Biochemist: The target is a MarR-family DNA-binding transcriptional regulator from Bradyrhizobium: MTEKEYPERTVRDFIWNIVEIHSQLEEIHKSWAQLLGISESQWLILMAIDELDEGRGVSGTAVANKLRIHPAFVTNQTKKLEKLGLLVRVTSPDDARFLEISLTQKALTDIANLSIKRQALNSTIFAELDEETLRYLNRRLSSIAKNSRLASQKLALGVL

The starting nanobody, numbered sequentially along its chain, is: QVQLVEYGGGSVQAGGYLRLSCVASGSTSGIKLMGWYRQAPGKERELVASILGGGDTDYADSVKGRFTISRDNAKNTVYLQMNSLKPEDTAVYYCAAFPGVFFKPDYWGQGTQVTVSS

Computed backbone of the complex, before any changes:
């Protein structure tokens, strides 16, 4: 006889914990953006540029695809961020029709300084976890994320 | 993994000078930003100077005109030339390296003491 390994309450608690954590992380992102004097959308654009840029800048199209937002919105926001001195847009030396976008030293330095405050914040968030436990949790959360994408695809196809 | 080691700390009289160096080793390709930070007793760690891979520099207002950050890419070394030192410059100085500023880990040296006496 097999006991039910996933009681309804335990699954519900997990889902509610994810919802709460997501909500608090959004508030944290808004707070970081506010310290830079920018919007959360602008913060996410800087984050995408930093992740995508491997030394030669990135296209606005790549940013739009990464964030799943409209290319026109990225164009508008990157112009504003350039006026704030947080990024530069430079014509590609290989093709004048394309712009390469990269973060300025001001942006990199200001965001790096927030990394120091983020370390202090992380000490609060993960105070009861050591590195080994956090790495284990990350592996399990990655598996759940992958399986959730699969489950969502199955629902869309009607096979569940 | 990146290891950072600071050298050149010590004690000097006000008006003196010191040159700090920070030697980076390990997987150092892709570091976008390096900088010097300092922490005085009872105070928060603060940025002193930063430098991009391309050589652009930035300074805290309190050290502009007195300190110069520079790099030697061949040696993976960043320097801080500290001139016209003041007692207020007394702190532990830390080298930091940032391969990215959002998701990639930042790396820190263990620090070197700088003491400026009146």
């Amino acid at each position: 006889m097999t006991e039910k390994e996933y009681p309804e309450r335990t699954v519900r608690d997990f889902i509610w914990n994810i919802v709460e954590i997501h909500s608090q992380l959004e508030e944290i992102h808004k707070s970081w953006a506010q310290l830079l004097g920018i919007s959360e959308s602008q913060w996410l654009i800087l984050m995408a540029i930093d992740e995508l840029d491997e030394g030669r800048g990135v296209s606005g199209t790549a940013v739009a695809n990464k964030l799943r937002i409209h290319p026109a919105f990225v164009t508008n926001q990157t112009k504003k961020l350039e006026k704030l001195g947080l990024l530069v847009r430079v014509t590609s030396p290989d093709d004048a029709r394309f712009l390469e976008i990269s973060l300025t030293q001001k942006a990199l330095t200001d965001i790096a300084n927030l990394s120091i405050k983020r370390q202090a914040l992380n000490s609060t968030i993960f105070a009861e976890l050591d590195e080994e436990t956090l790495r284990y949790l990350n592996r399990r959360l990655s598996s759940i994320a992958k399986n959730s994408r699969l489950a969502s695809q199955k629902l869309a196809l009607g096979v569940l | 993994q990146v290891q950072l080691v600071e050298y050149g700390g010590g004690s000097v009289q006000a008006g003196g000078y010191l040159r700090l160096s920070c030697v980076a080793s390990g997987s150092t390709s892709g570091i976008k930003l390096m900088g010097w930070y300092r922490q005085a007793p009872g105070k928060e760690r603060e940025l002193v100077a930063s430098i991009l891979g391309g050589g652009d520099t930035d300074y805290a207002d309190s050290v502009k005109g007195r300190f110069t950050i520079s790099r030697d890419n061949a040696k993976n070394t960043v320097y801080l030339q500290m001139n016209s030192l003041k007692p207020e410059d007394t702190a532990v100085y830390y080298c930091a390296a940032f391969p990215g500023v959002f998701f990639k880990p930042d790396y820190w040296g263990q620090g070197t003491q700088v003491t400026v006496s009146s």

Structural biologist: All structures and binding outcomes here are computed, with no measurements behind them.

Biochemist: If L52N goes into the binder's CDR2, is the complex more or less stable?

Structural biologist: More stable, by prediction. Leu52 only rests against the target's Gln105. Asn52 keeps that contact and adds side-chain and backbone hydrogen bonds, while the binder's Asp56 also settles against Gln105. One amide probably suits another. This becomes the template, the best design so far and the base for further swaps.

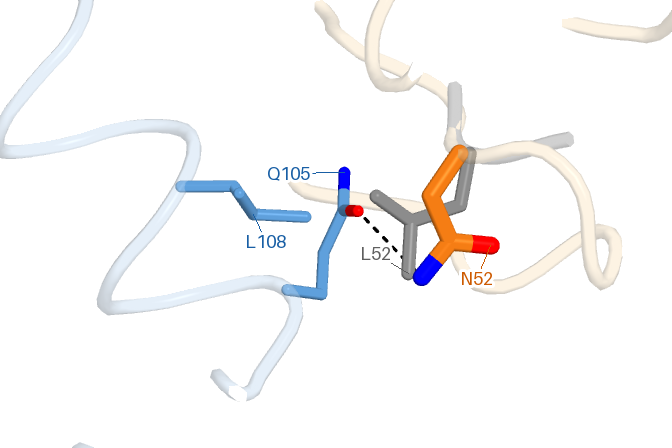
L52N beside the target's Gln105 and Leu108, with the old side chain gray, the new one orange and target residues blue. Here and below, any dashes link polar atoms that lie close in one sampled model; the description keeps to bonds found in a majority of the models.

Biochemist: Does F102E, in CDR3, sacrifice binding strength?

Structural biologist: Yes, heavily, in the prediction. Phe102 nestles among the target's Trp43, Leu46, Met47, Asp50 and Ile111, its backbone hydrogen-bonding to Asp50 and Arg118. The glutamate variant has no reliable placement, plausibly because a mostly greasy pocket with its own acid disfavors a negative charge.

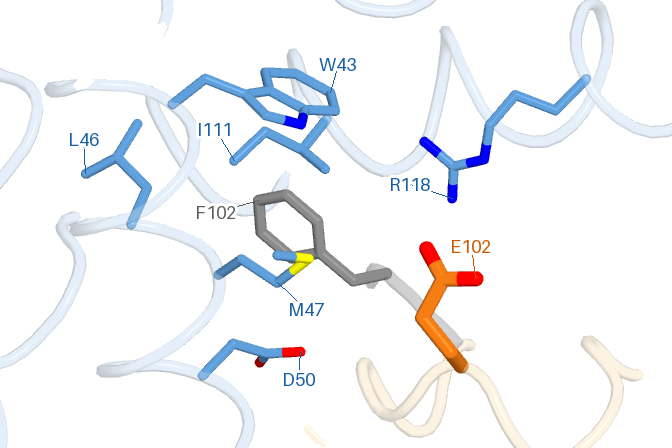
F102E overlaid on the template's pose, among the target's Trp43, Leu46, Met47, Asp50, Ile111 and Arg118.

Biochemist: How would D58S, in CDR2, change engagement with the target?

Structural biologist: It strengthens predicted engagement. Asp58 only grazes the target's Gln105 and Thr109, whereas Ser58 sits against Gln105. A smaller, uncharged residue may fit more easily. The template now carries L52N and D58S.

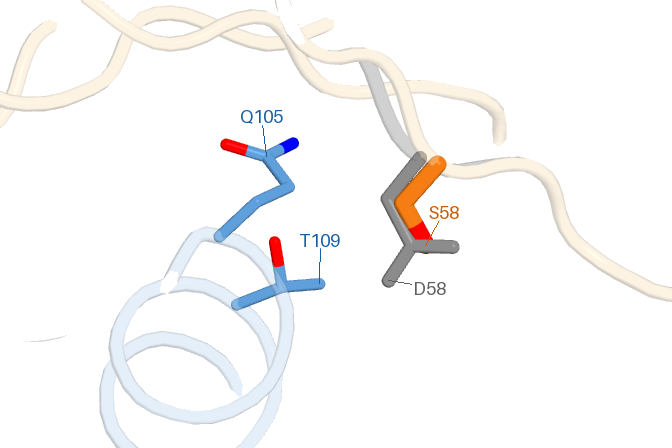
D58S beside the target's Gln105 and Thr109.

Biochemist: Would F98N, in CDR3, make the complex more or less stable?

Structural biologist: Less stable, as modelled. Phe98 leans on the target's Ala112, which asparagine hardly reaches, and the binder's Tyr37 loses its hydrogen bond to the target's Asn113. The ring seems to provide useful nonpolar cover.

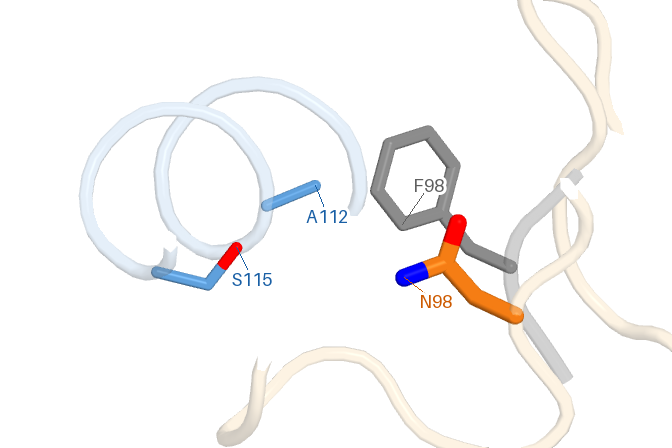
F98N near the target's Ala112 and Ser115.

Biochemist: Does D56R, in CDR2, cost binding strength?

Structural biologist: Yes, predicted strength drops. Both residues lie against the target's Gln105 and hydrogen-bond to it through their backbone, so the contacts don't explain the loss.

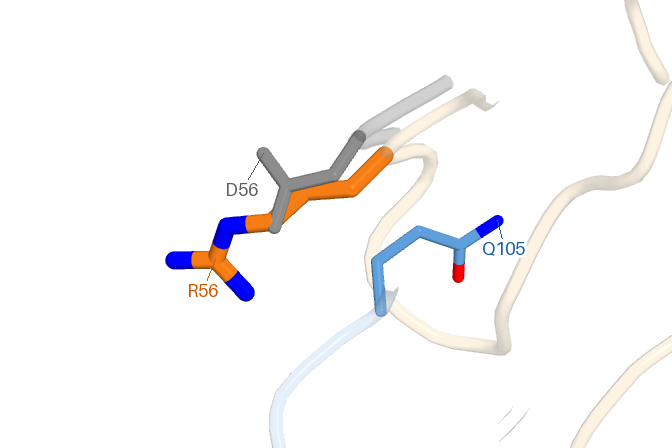
D56R beside the target's Gln105.

Biochemist: What does G53S, in the same loop, do to engagement?

Structural biologist: Predicted engagement is essentially unchanged. Neither glycine nor serine makes lasting contact with the target, and the template keeps Gly53.

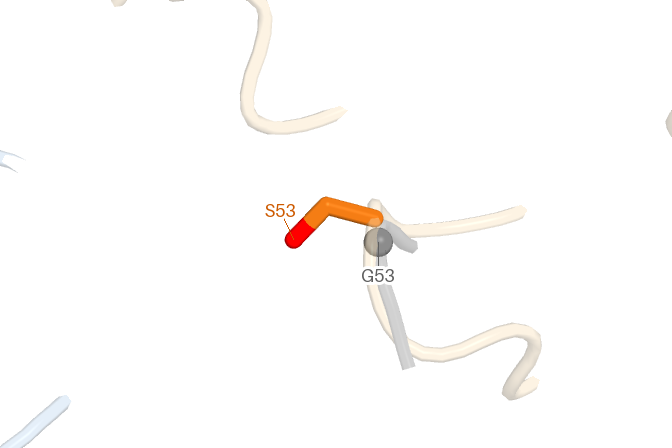
G53S, with no target residue close enough to draw.

Biochemist: With V101E in CDR3, is the complex more or less stable?

Structural biologist: Far less stable, by prediction. Val101 fits against the target's Leu108, Ile111 and Ala112, with backbone hydrogen bonds to Asp50 and Arg118. Glutamate leaves the binder without a convincing pose, likely because burying a charge on that nonpolar patch is costly.

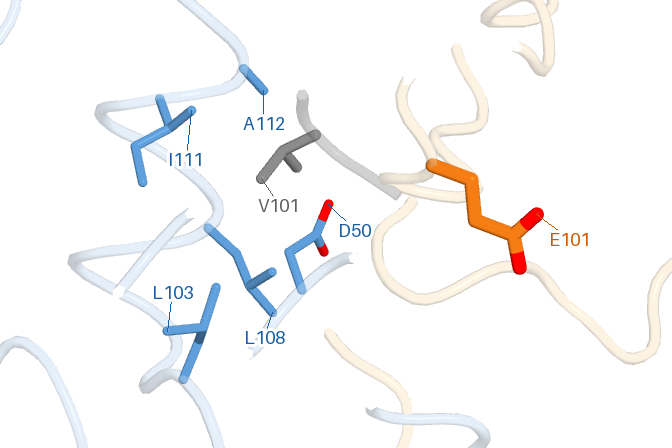
V101E overlaid on the template's pose, near the target's Asp50, Leu103, Leu108, Ile111 and Ala112.

Biochemist: Does S58A sacrifice strength?

Structural biologist: No, predicted strength is preserved. Alanine only brushes the target's Gln105 and Thr109, yet does about as well as serine nestled against Gln105. The earlier gain may therefore owe more to removing aspartate than to adding a hydroxyl. Ser58 stays.

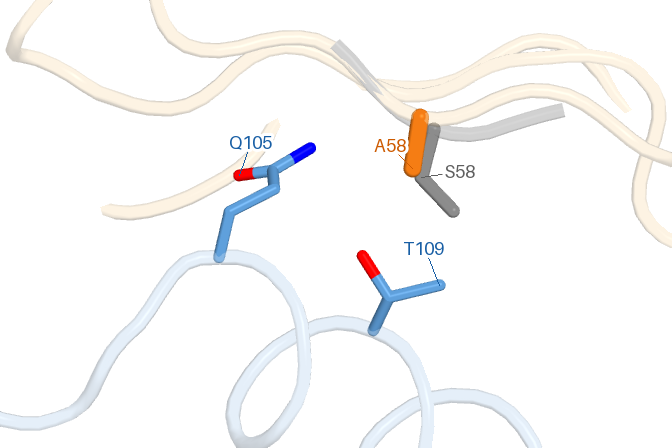
S58A beside the target's Gln105 and Thr109.

Biochemist: How would F102Y change engagement?

Structural biologist: It weakens modelled engagement. Tyrosine gains a hydrogen bond to the target's Trp32 and packing with Trp32 and Arg118, but gives up phenylalanine's packing with Leu46 and Asp50. The binder's Val101 also loses its backbone bond to Arg118. The hydroxyl may shift the ring from its best seat.

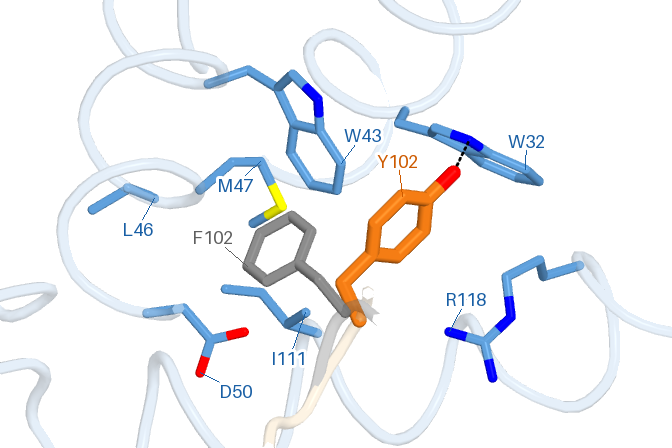
F102Y among the target's Trp32, Trp43, Leu46, Met47, Asp50, Ile111 and Arg118.

Biochemist: If S50R goes into CDR2, what happens to the stability of the complex?

Structural biologist: It is predicted to fall sharply. The binder's Ser50 hydrogen-bonds to the target's Gln105 and Thr109, and with arginine no dependable pose emerges. There is probably no room for so long a side chain.

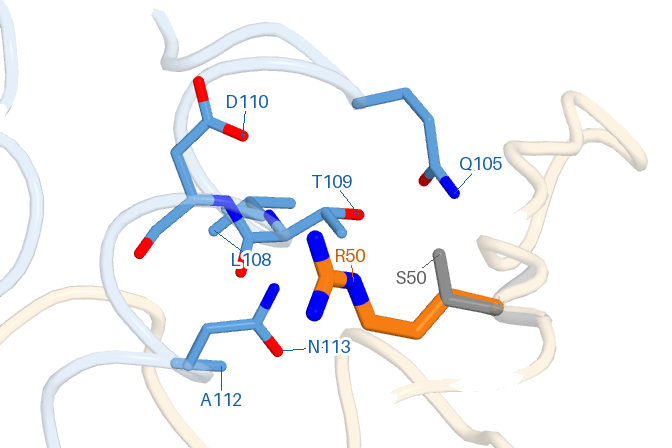
S50R overlaid on the template's pose, near the target's Gln105, Leu108, Thr109, Asp110, Ala112 and Asn113.

Biochemist: Does L33I, in CDR1, give up binding strength?

Structural biologist: Yes, by prediction. Leu33 rests on the target's Leu108, and isoleucine touches both Leu108 and Thr109. That doesn't account for the loss, though branching nearer the backbone may fit less comfortably.

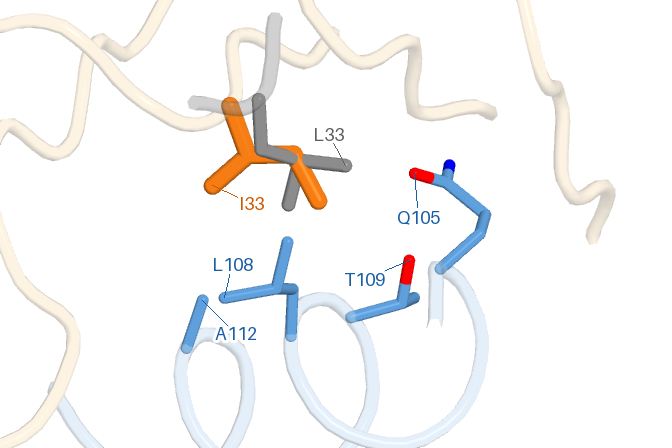
L33I near the target's Gln105, Leu108, Thr109 and Ala112.

Biochemist: How would N52W affect engagement?

Structural biologist: It greatly weakens predicted engagement. Asn52 hydrogen-bonds to the target's Gln105, while the tryptophan variant cannot be placed with confidence. Since leucine is tolerated here, bulk is a likelier cause than the missing amide alone.

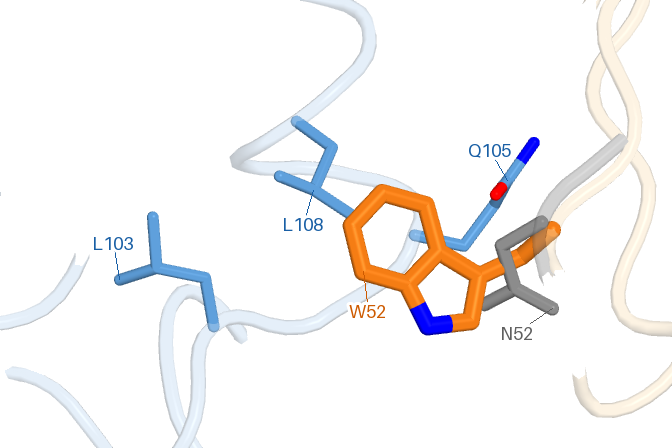
N52W overlaid on the template's pose, near the target's Leu103, Gln105 and Leu108.

Biochemist: Would L33Y leave the complex more or less stable?

Structural biologist: Much less stable, as computed. Leucine's contact with the target's Leu108 gives way to an uncertain pose for the whole binder. The ring may be too large for the space.

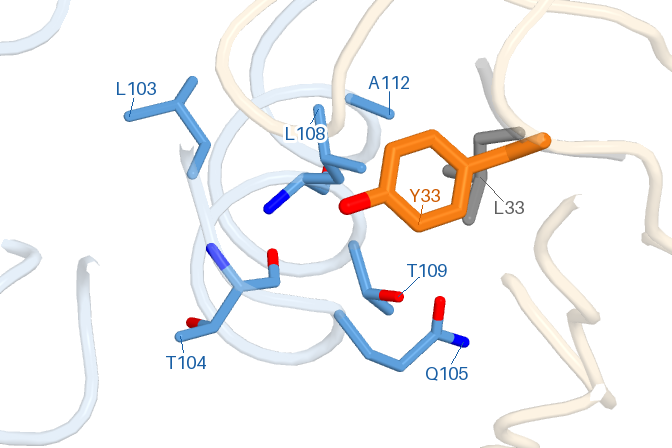
L33Y overlaid on the template's pose, near the target's Leu103, Thr104, Gln105, Leu108, Thr109 and Ala112.

Biochemist: Does P99R, in CDR3, sacrifice strength?

Structural biologist: No, predicted strength holds about level. Neither residue steadily touches the target. The binder's Tyr37 trades its hydrogen bond with the target's Asn113 for bonds to Ser115 and the Ala112 backbone. The binder's Ser58 gains one to Gln105, but its Phe103 leaves Met47. These shifts may cancel, and Pro99 stays.

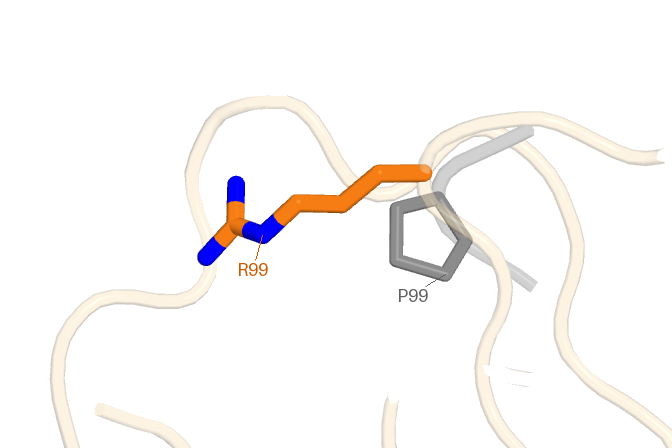
P99R, with no target residue near enough to draw.

Biochemist: What would L33Q do to engagement?

Structural biologist: It severely weakens modelled engagement, leaving no trustworthy pose. Glutamine is near leucine in size but polar, presumably a poor partner for the target's Leu108. With isoleucine and tyrosine also falling short, both shape and greasiness seem to matter.

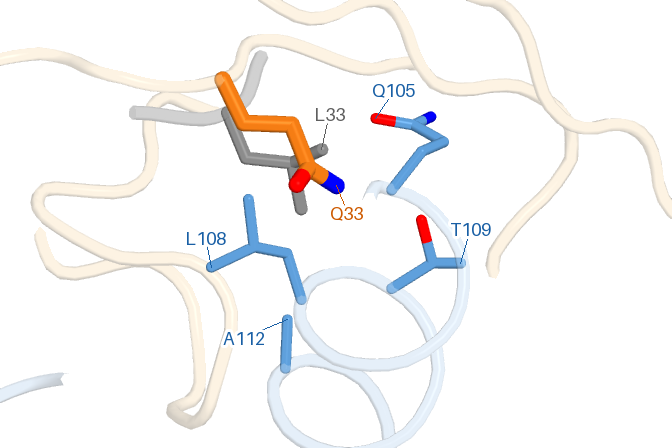
L33Q overlaid on the template's pose, near the target's Gln105, Leu108, Thr109 and Ala112.

Biochemist: If K104P goes into CDR3, is the complex more or less stable?

Structural biologist: More stable, by prediction. Lys104 has no lasting target contact, and proline only skims the target's Asn122. Elsewhere, the binder's Lys32 and Leu47 gain packing with the target's Asp53 and Ala112, respectively. The binder's Tyr37 moves its hydrogen bond from Asn113 to the Ala112 backbone, while Val101 comes off Ala112. Proline may stiffen the loop in a favorable shape. K104P joins the template.

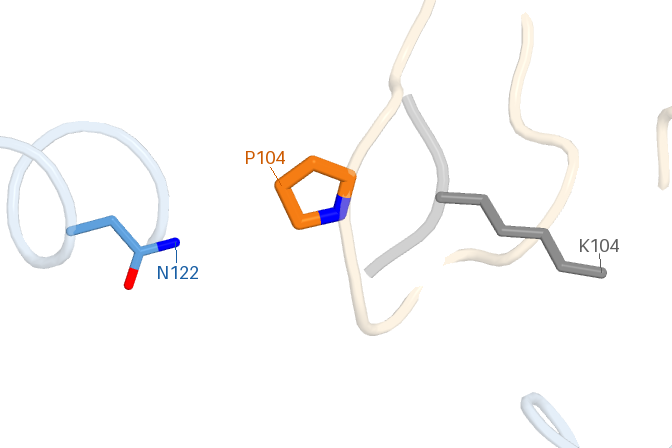
K104P near the target's Asn122.

Biochemist: Does F102L cost binding strength?

Structural biologist: Yes, predicted strength declines. Leucine keeps the backbone bonds, but of phenylalanine's five packing partners on the target, only Met47 remains. The binder's Phe98 and Phe103 also lose contact with the target's Ser115 and Met47, respectively, although Pro104 reaches Gln119. Leucine apparently underfills the pocket.

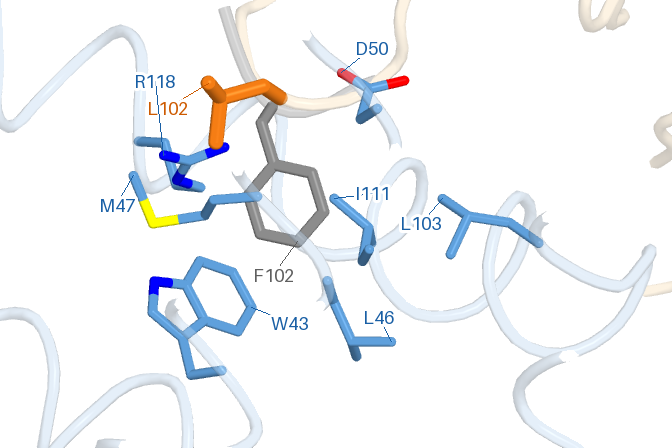
F102L among the target's Trp43, Leu46, Met47, Asp50, Leu103, Ile111 and Arg118.

Biochemist: How would D106L, in CDR3, change engagement?

Structural biologist: Computed engagement stays about the same. Asp106 hydrogen-bonds to the target's Ser115 and Gln119, which leucine scarcely touches, and the binder's Phe98 slips off Ser115. Those bonds may add little because water can replace them. The template keeps Asp106.

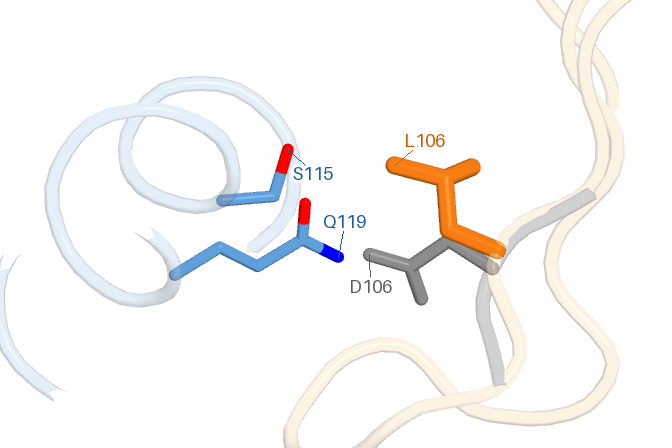
D106L beside the target's Ser115 and Gln119.

Biochemist: Which design is best overall?

Structural biologist: The one carrying L52N, D58S and K104P, predicted to bind far better than the start, with a confidently modelled interface: QVQLVEYGGGSVQAGGYLRLSCVASGSTSGIKLMGWYRQAPGKERELVASINGGGDTSYADSVKGRFTISRDNAKNTVYLQMNSLKPEDTAVYYCAAFPGVFFPPDYWGQGTQVTVSS

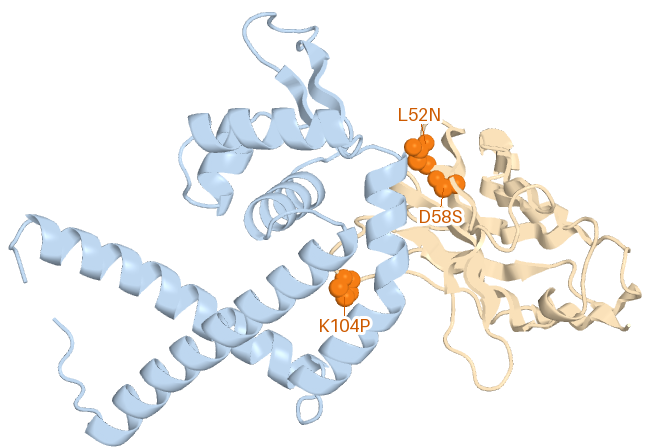
The final complex, with the target pale blue, the binder pale orange and side chains that differ from the start as orange spheres.

Biochemist: What does this target want from a binder?

Structural biologist: The predictions favor a closely fitted nonpolar core. The binder's Phe102 fills the pocket around the target's Trp43, Leu46, Met47 and Ile111 better than tyrosine or leucine does. The binder's Val101, Leu33 and Phe98 cover the helical face bearing Leu108, Ile111 and Ala112.

Around the target's Gln105 and Thr109, they favor compact residues on the binder: serine at 50 and asparagine at 52 for hydrogen bonding, and serine or alanine at 58. Proline is preferred to lysine at 104, while 53, 99 and 106 tolerate the swaps tried. The binder's Lys32 forms a salt bridge with the target's Asp50, but no variant tests its worth.

They disfavor glutamate at binder positions 101 and 102, polar amides at 33 and 98, bulky side chains at 33, 50 and 52, and arginine in place of Asp56.